The target was the GIY-YIG domain-containing protein of Cafeteria roenbergensis virus.

Target sequence: MNNYNLYLLTHTIHNRTYLGITNNLQRRIRQHNCEIKGGARYTSSFLLGGNWEYHFIKGKLTKSQALSYERTIKNMRRKGKGKTPVERRMYLIYKVCINLND

Starting nanobody, numbered sequentially along the chain: QVQLQESGGGLVQAGGSLRLSCAASGRTSSIYIIGWFRQAPGTEREFVAAIFRSGGTAYYADSVKGRFTISIDKAKNTVYLQMNSLKPEDTAVYYCAALASRRGPNANSYWGQGTQVTVSS

Structure prediction before any mutation:
């Protein structure tokens, strides 16, 4: 079953990112924005002002693929390149994920 | 939505130079990162270089740093890879690859067809 997504969130006000996976993009963004329960501790700490938004989504993954990509990119967080948190995460996604999914 | 076409590959002697081009067409303003990967026979495809479309900052694999230069011409929507001091180990098919920033469940990675680079000793 290939209904999982790897995604990167950005915040509309804060210079912050969050990397995660989900099989339900609409429910997950509502959770991150505290519209319903079940969000992550990190994203819930930005409750005042602005919203989390999807910046990047790579869909059509099995759960195993999504977990593997998430783990790999998180383990490489110190190796990101770029001037902003978003650029550093996108560099890692590009270097690792794009090559594996062709 | 985005099409990538590589050109500039060929046969060159060790120590020589080649310049690869990657022409992007379609919704090119959505491209966030574009760059190059390469694959030699019997090996996994490996990262070579990338550039952010917005800032123009370039990043390289250790094996090519100092020899290869990636650049982008936004007006022409074309990415270049200048390859100097080529070695037989650089022999591979070179692929242009881009990630587009967009919302929705069908995230977009785009690949060209590849261009062969052969470096003879």
């Amino acid at each position: 079953m290939n209904n999982y997504n790897l995604y990167l969130l950005t915040h509309t006000i804060h210079n912050r990112t969050y990397l995660g996976i989900t099989n339900n993009l609409q429910r997950r963004i509502r959770q991150h924005n505290c519209e319903i329960k079940g969000g992550a501790r990190y994203t819930s700490s930005f409750l005042l002002g602005g919203n989390w938004e999807y910046h990047f989504i790579k869909g059509k993954l099995t759960k195993s693929q999504a977990l593997s990509y998430e783990r790999t990119i998180k383990n490489m967080r110190r190796k990101g390149k770029g001037k902003t948190p978003v650029e550093r995460r996108m560099y890692l996604i590009y270097k690792v994920c794009i090559n594996l999914n062709d | 939505q985005v099409q990538l076409q590589e050109s500039g590959g060929g046969l060159v002697q060790a120590g020589g130079s080649l310049r690869l081009s990657c022409a992007a067409s379609g919704r090119t303003s959505s491209i966030y990162i574009i760059g190059w990967f390469r694959q030699a026979p019997g090996t996994e495809r490996e990262f070579v270089a990338a550039i952010f479309r917005s800032g123009g900052t370039a990043y390289y694999a250790d094996s090519v740093k100092g020899r290869f230069t990636i650049s982008i011409d936004k007006a022409k929507n074309t990415v270049y890879l200048q390859m100097n001091s080529l070695k037989p180990e650089d022999t591979a098919v070179y692929y242009c690859a881009a990630l587009a920033s967009r919302r929705g469940p069908n995230a977009n990675s785009y690949w060209g067809q590849g261009t062969q680079v052969t470096v003879s000793s």

All structures and binding outcomes described here were predicted by computation, and none came from an assay.

## Design 1: A100→V

With A100→V in CDR3, predicted binding held steady against the starting nanobody, which remained the working design. Alanine had only grazed target F56, and valine did little more, brushing F56 and M90. The added hydrophobic bulk apparently found little surface to bury.

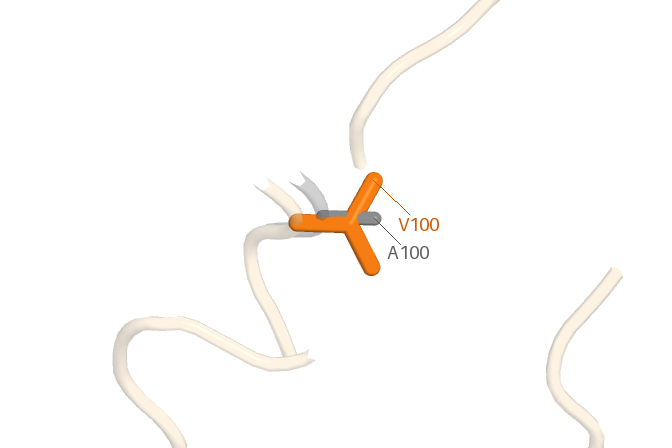
A100→V, with no target residue near enough to draw; close-ups show old side chains in gray, new ones in orange and target residues in blue. In every panel, a dashed line is a polar contact in that particular model; the text goes by what most predictions agree on, which may be fewer bonds.

## Design 2: N106→Y

N106→Y in CDR3 sent predicted affinity sharply up, and this became the working design. Asparagine had scarcely reached target I57, whereas tyrosine rested against both I57 and L25. An aromatic ring can cover aliphatic side chains that a short, polar amide cannot, which probably accounted for the gain.

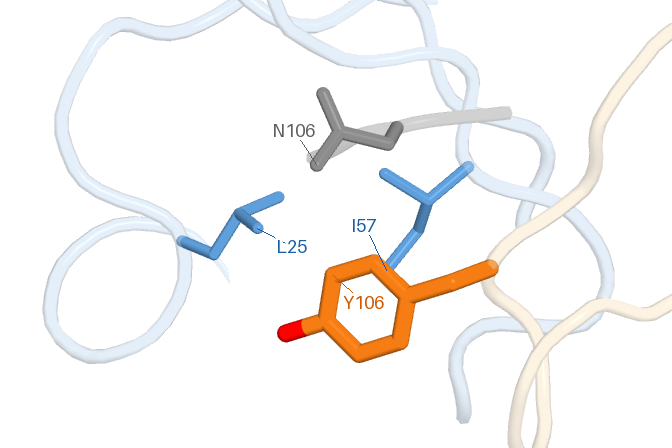
N106→Y beside target L25 and I57, with the old binder laid onto the new pose.

## Design 3: L99→K

L99→K in CDR3 produced far looser predicted binding than the working design and was discarded. Leucine had nestled against target F56 and Y94, but the lysine variant could not be placed reliably on the target. Burying a charge among these aromatic residues was probably too costly.

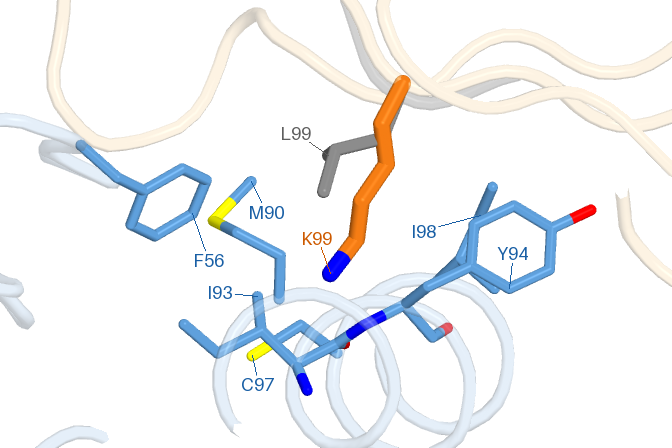
L99→K laid onto the earlier pose, near target F56, I93, Y94 and I98.

## Design 4: A50→K + Y59→Q

Applied to CDR2, A50→K + Y59→Q was predicted to be highly detrimental and was not kept. Binder A50 had sat against target Y94, while Y59 had contacted K81, G82 and Y91 and hydrogen-bonded to the G82 backbone. No credible pose emerged for the variant. Crowding by lysine or loss of the tyrosine contacts could each have been responsible.

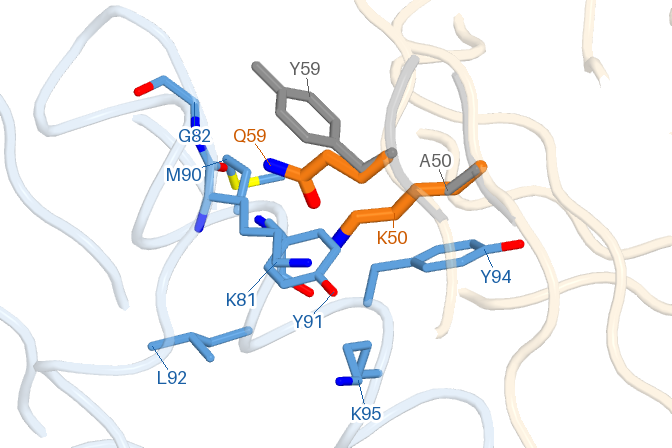
A50→K + Y59→Q laid onto the earlier pose, near target K81, G82, Y91 and Y94.

## Design 5: I33→Q

Modelling I33→Q in CDR1 suggested essentially unchanged binding, so isoleucine stayed. Glutamine preserved the contact with target Y94, reached M90 and hydrogen-bonded to its backbone. Meanwhile, binder F47 lost contact with target Y91, and binder Y59 with K81 and G82, so gains and losses may have cancelled.

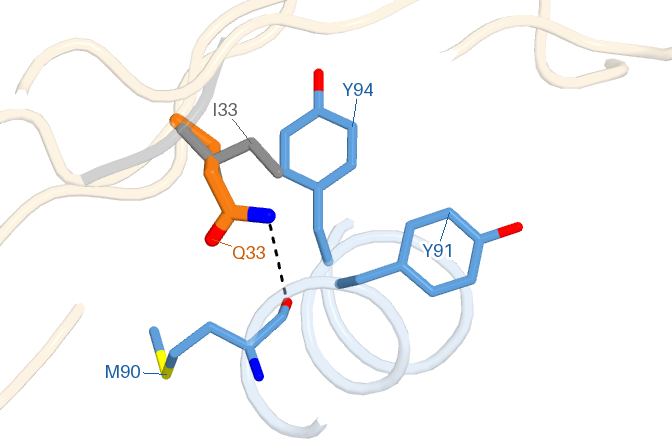
I33→Q beside target M90, Y91 and Y94.

## Design 6: P105→R

In a word, the prediction for P105→R in CDR3 was better, and the edit joined the working design. Proline had lain along target Y54 to I57, with a backbone hydrogen bond to I57, yet arginine only skimmed I57 in this model. Elsewhere, binder Y32 moved its hydrogen bond from the backbone of target H55 to the side chain and settled against it, and binder I33 reached M90. Removing the rigid proline may have let the loops adjust, but the contacts at position 105 did not explain the gain.

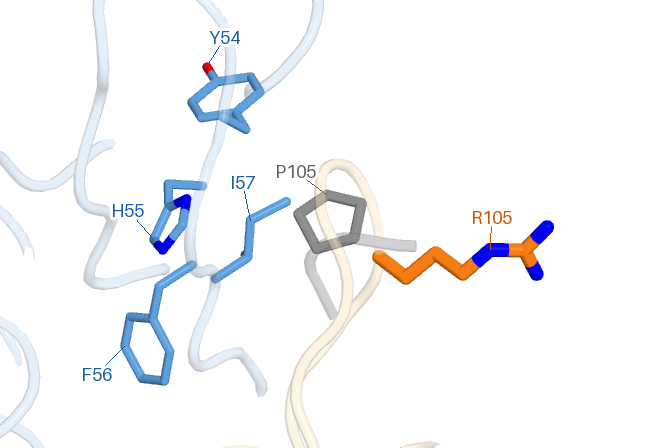
P105→R beside target Y54, H55, F56 and I57.

## Design 7: N108→D

With N108→D in CDR3, predicted binding deteriorated greatly, and the edit was dropped. Asparagine had made no lasting contact, and aspartate came just within reach of target K58 without forming a salt bridge. Polar contacts were gained elsewhere, including one between binder D62 and target K81, leaving the decline unexplained.

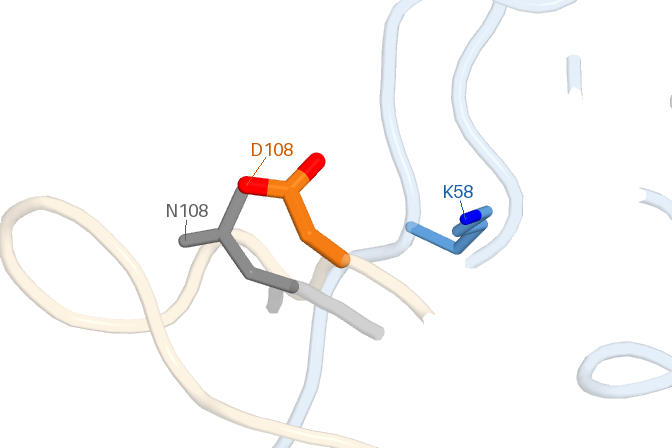
N108→D beside target K58.

## Design 8: L99→F + R103→S

L99→F + R103→S, both in CDR3, brought predicted affinity steeply down and was set aside. Phenylalanine kept leucine's contacts with target F56 and Y94 and added I93, C97 and I98. Serine, however, gave up arginine's salt bridge with target E53, and neighbouring binder G104 lost its backbone hydrogen bond to target Y54. Either edit could have been at fault, but broader hydrophobic contact did not ensure a better prediction.

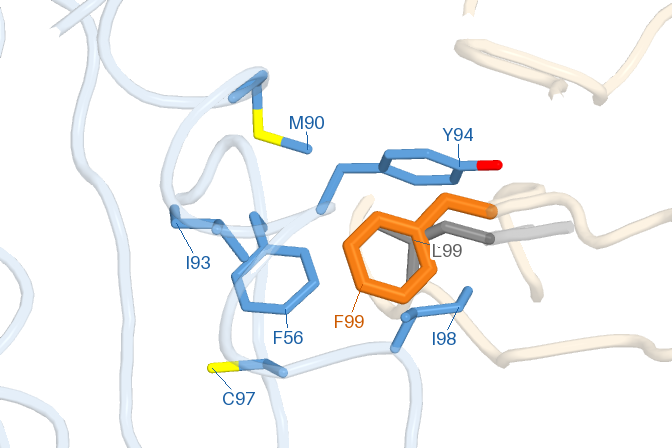
L99→F, from L99→F + R103→S, among target F56, I93, Y94, C97 and I98.

## Design 9: S109→E

S109→E in CDR3 gave predicted binding equivalent to that of the working design, which kept its serine. Glutamate maintained the contact with target I98 and added a salt bridge to K58. Such a pair may only repay the cost of stripping water from its two charges.

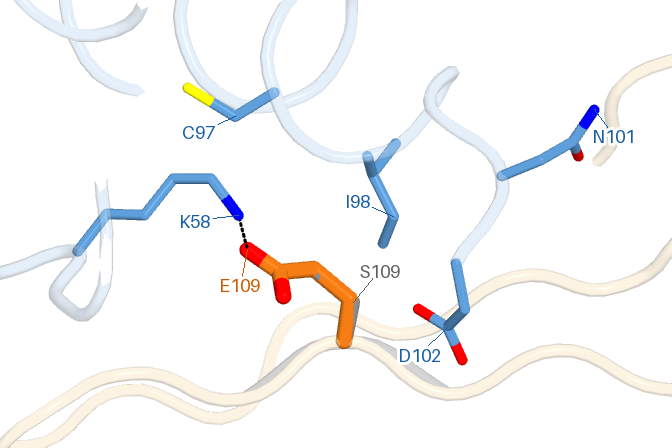
S109→E near target K58, I98 and D102.

## Design 10: F52→L + Y106→I

The pair F52→L + Y106→I was predicted to harm binding severely and went no further. In CDR2, leucine kept phenylalanine's contact with target E87 but lost M90. In CDR3, isoleucine still met target I57 and G59 but lost L25 and the tyrosine's hydrogen bond to N5. Both smaller side chains seemed to lack the reach of the rings, although their effects could not be separated.

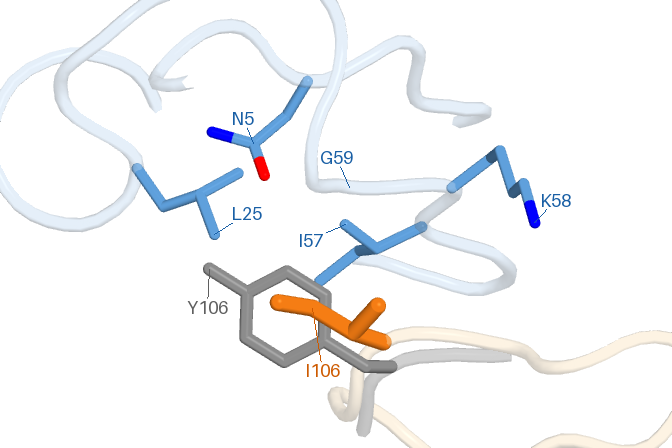
Y106→I, from F52→L + Y106→I, near target N5, L25, I57 and G59.

## Design 11: I33→Y + T57→K

Calculations on I33→Y + T57→K suggested much poorer binding, and neither edit was retained. Binder I33 had contacted target M90 and Y94, and T57 in CDR2 had hydrogen-bonded to target E87. The variant had no dependable pose. Tyrosine may have been too bulky, or lysine unsuited to a lysine-rich part of the target.

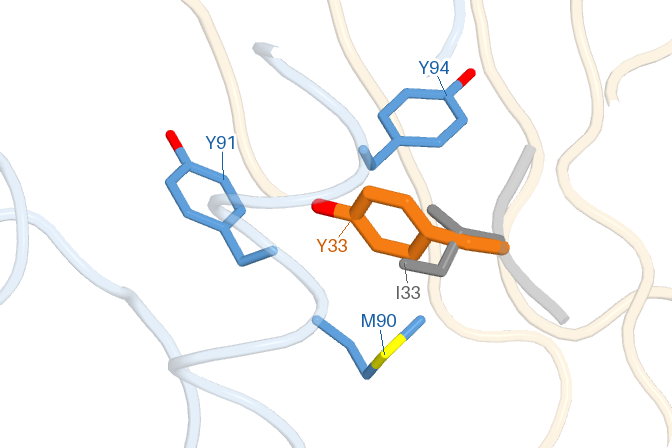
I33→Y, from I33→Y + T57→K, beside target M90, Y91 and Y94.

## Design 12: A107→V

The computed verdict on A107→V in CDR3 was far worse, so alanine remained. Valine kept both the contact with target F56 and the backbone hydrogen bond to I57. However, binder Y32 lost its hold on target H55 and binder I33 left M90, despite new contacts by binder L99 and R105. A branched side chain this close to the target strand may have pushed the binder out of its previous fit.

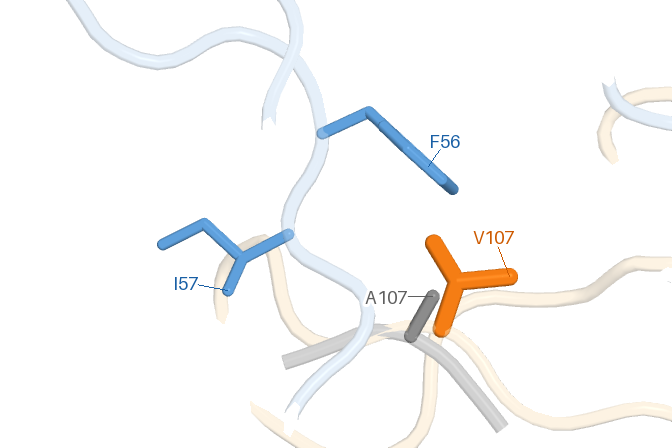
A107→V beside target F56 and I57.

## Design 13: I33→L

With I33→L, predicted binding stayed level, and the working design was unchanged. Leucine met target M90 and Y94 just as isoleucine had, suggesting that the position of the branch mattered little here.

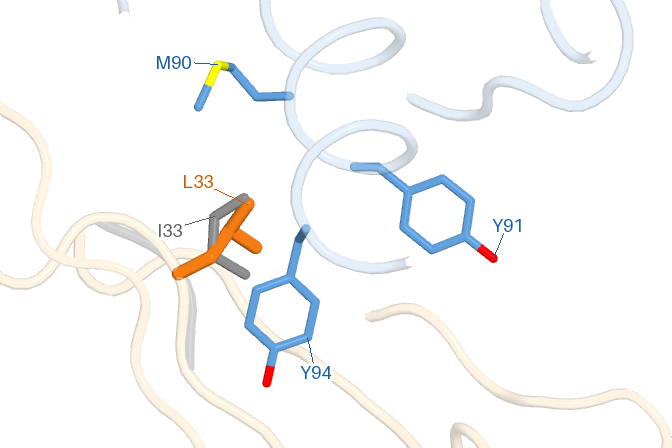
I33→L beside target M90, Y91 and Y94.

## Design 14: Y59→D + S101→I

Y59→D + S101→I moved predicted affinity up, and both edits were carried forward. In CDR2, aspartate preserved tyrosine's contact with target Y91, reached K81 and formed a salt bridge with K95. In CDR3, isoleucine lay against target F56, which serine had merely brushed. Binder I33, A50 and F52 also gained contacts with target Y91, while losses included the salt bridge from binder R103 to target E53. An acid among lysines and a hydrophobe against an aromatic ring were both plausible contributors, but neither was tested alone.

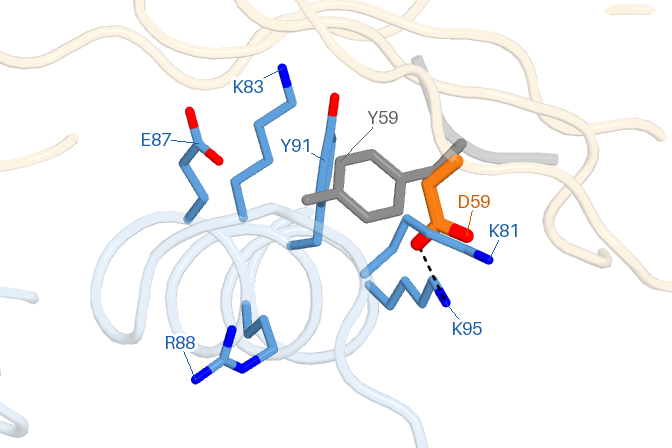
Y59→D, from Y59→D + S101→I, near target K81, Y91 and K95.

## Design 15: G35→V + A97→V

G35→V + A97→V, in CDR1 and CDR3 respectively, produced much looser modelled binding and was rejected. Both original residues had hydrogen-bonded to target Y94 through their backbones, and A97 had also touched I98. Binder V35 leaned on Y94 without that bond, V97 made no consistent contact, and the pose shifted. One or both valines probably took up room that the target tyrosine needed.

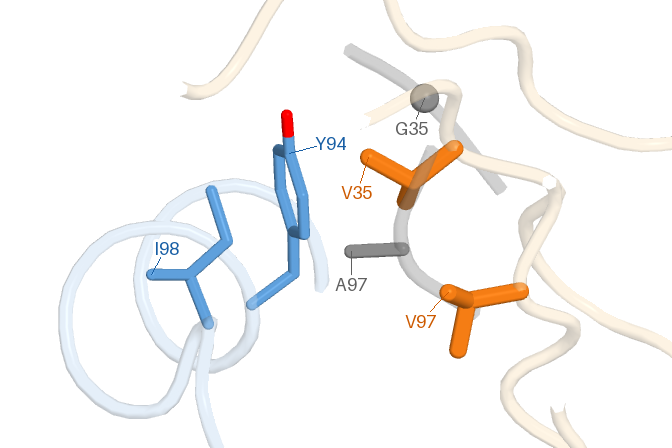
G35→V + A97→V beside target Y94 and I98.

## Design 16: T57→M + G104→M

Applied to the working design, T57→M + G104→M was predicted to be neutral and was not adopted. Binder position 57 exchanged contact with target K81 for K83 and kept its backbone hydrogen bond to Y91. In CDR3, M104 only skirted target I57, as glycine had. Neither methionine appeared to find a hydrophobic pocket.

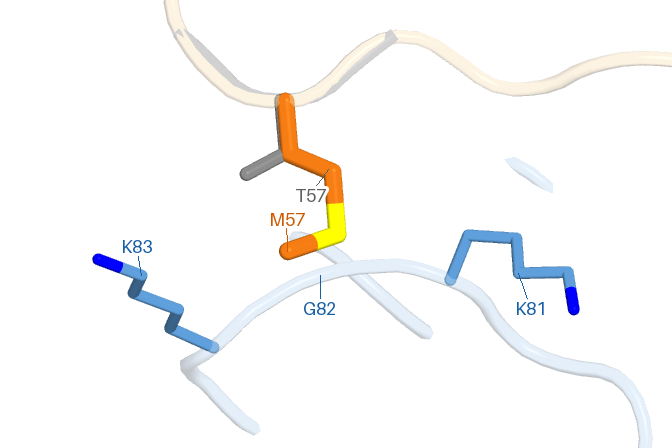
T57→M, from T57→M + G104→M, near target K81, G82 and K83.

## Design 17: A50→W + R105→Y

Modelling A50→W + R105→Y pointed to far poorer binding, and the pair was abandoned. Binder A50 had fitted against target Y91 and Y94. In the working design, R105 by now lay along target Y54, H55 and I57, hydrogen-bonding to the backbones of the last two. The variant yielded no trustworthy pose. As in design 4, a large residue at position 50 may have clashed, although the accompanying edit again left this uncertain.

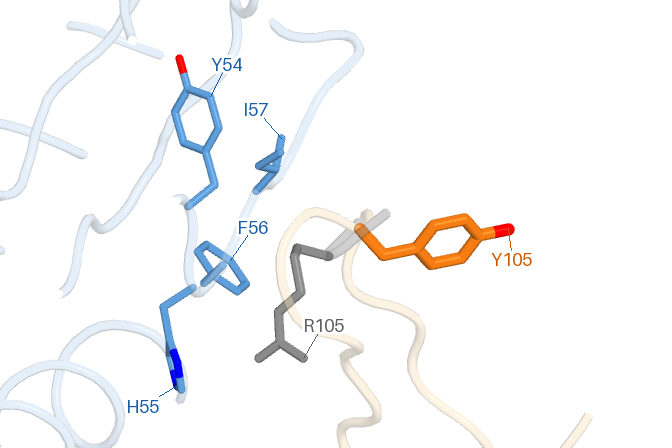
R105→Y, from A50→W + R105→Y, beside target Y54, H55, F56 and I57.

## Design 18: I33→M

The prediction for I33→M was best summed up as neutral, and isoleucine was retained. Methionine reproduced the contacts with target M90, Y91 and Y94. Binder L99 gained contact with target I98, while F52 lost its backbone hydrogen bond to Y91. Position 33 again seemed tolerant of medium-sized, uncharged side chains.

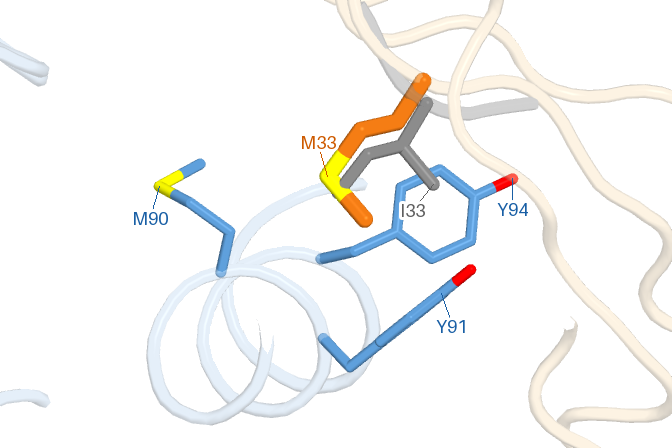
I33→M beside target M90, Y91 and Y94.

## The final design and the target's preferences

Design 14 was the best overall, carrying Y59→D + S101→I + P105→R + N106→Y. Its interface was modelled with confidence, and its predicted binding was far better than that of the starting nanobody.

Final sequence: QVQLQESGGGLVQAGGSLRLSCAASGRTSSIYIIGWFRQAPGTEREFVAAIFRSGGTADYADSVKGRFTISIDKAKNTVYLQMNSLKPEDTAVYYCAALAIRRGRYANSYWGQGTQVTVSS

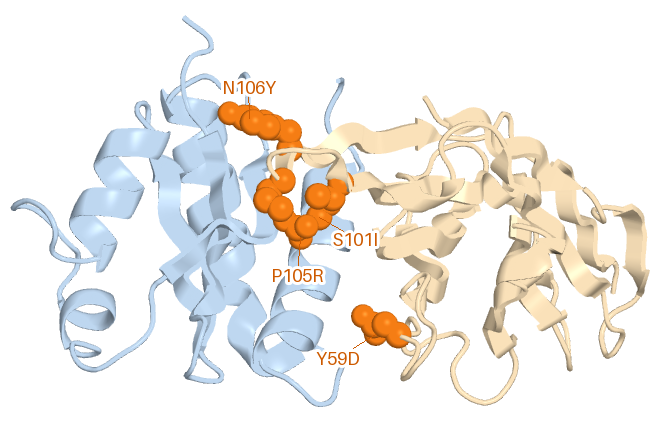
The final complex, with the target in pale blue, the binder in pale orange and the side chains that differ from the start as orange spheres.

The predictions favored a binder that gripped two target surfaces. On the helix bearing M90, Y91, Y94 and I98, they favored small residues at binder positions 35, 50 and 97, although these were only varied in paired edits. Binder F37, F47, F52, L99 and W111 supplied the surrounding hydrophobic contacts, and position 33 accepted isoleucine, leucine, methionine or glutamine. An acid at 59, facing target K81 and K95, was favored together with isoleucine at 101, against target F56.

Along the target strand from Y54 to I57, the predictions favored arginine over proline at binder position 105 and a small alanine at 107, both pairing with the I57 backbone. The largest predicted gain came from tyrosine at 106, covering target L25 and I57.

The changes to avoid, by these predictions, were lysine at binder position 99, valine at 107 and aspartate at 108. Paired edits also argued, less specifically, against adding bulk around target Y94 or removing the binder's rings at 52 and 106.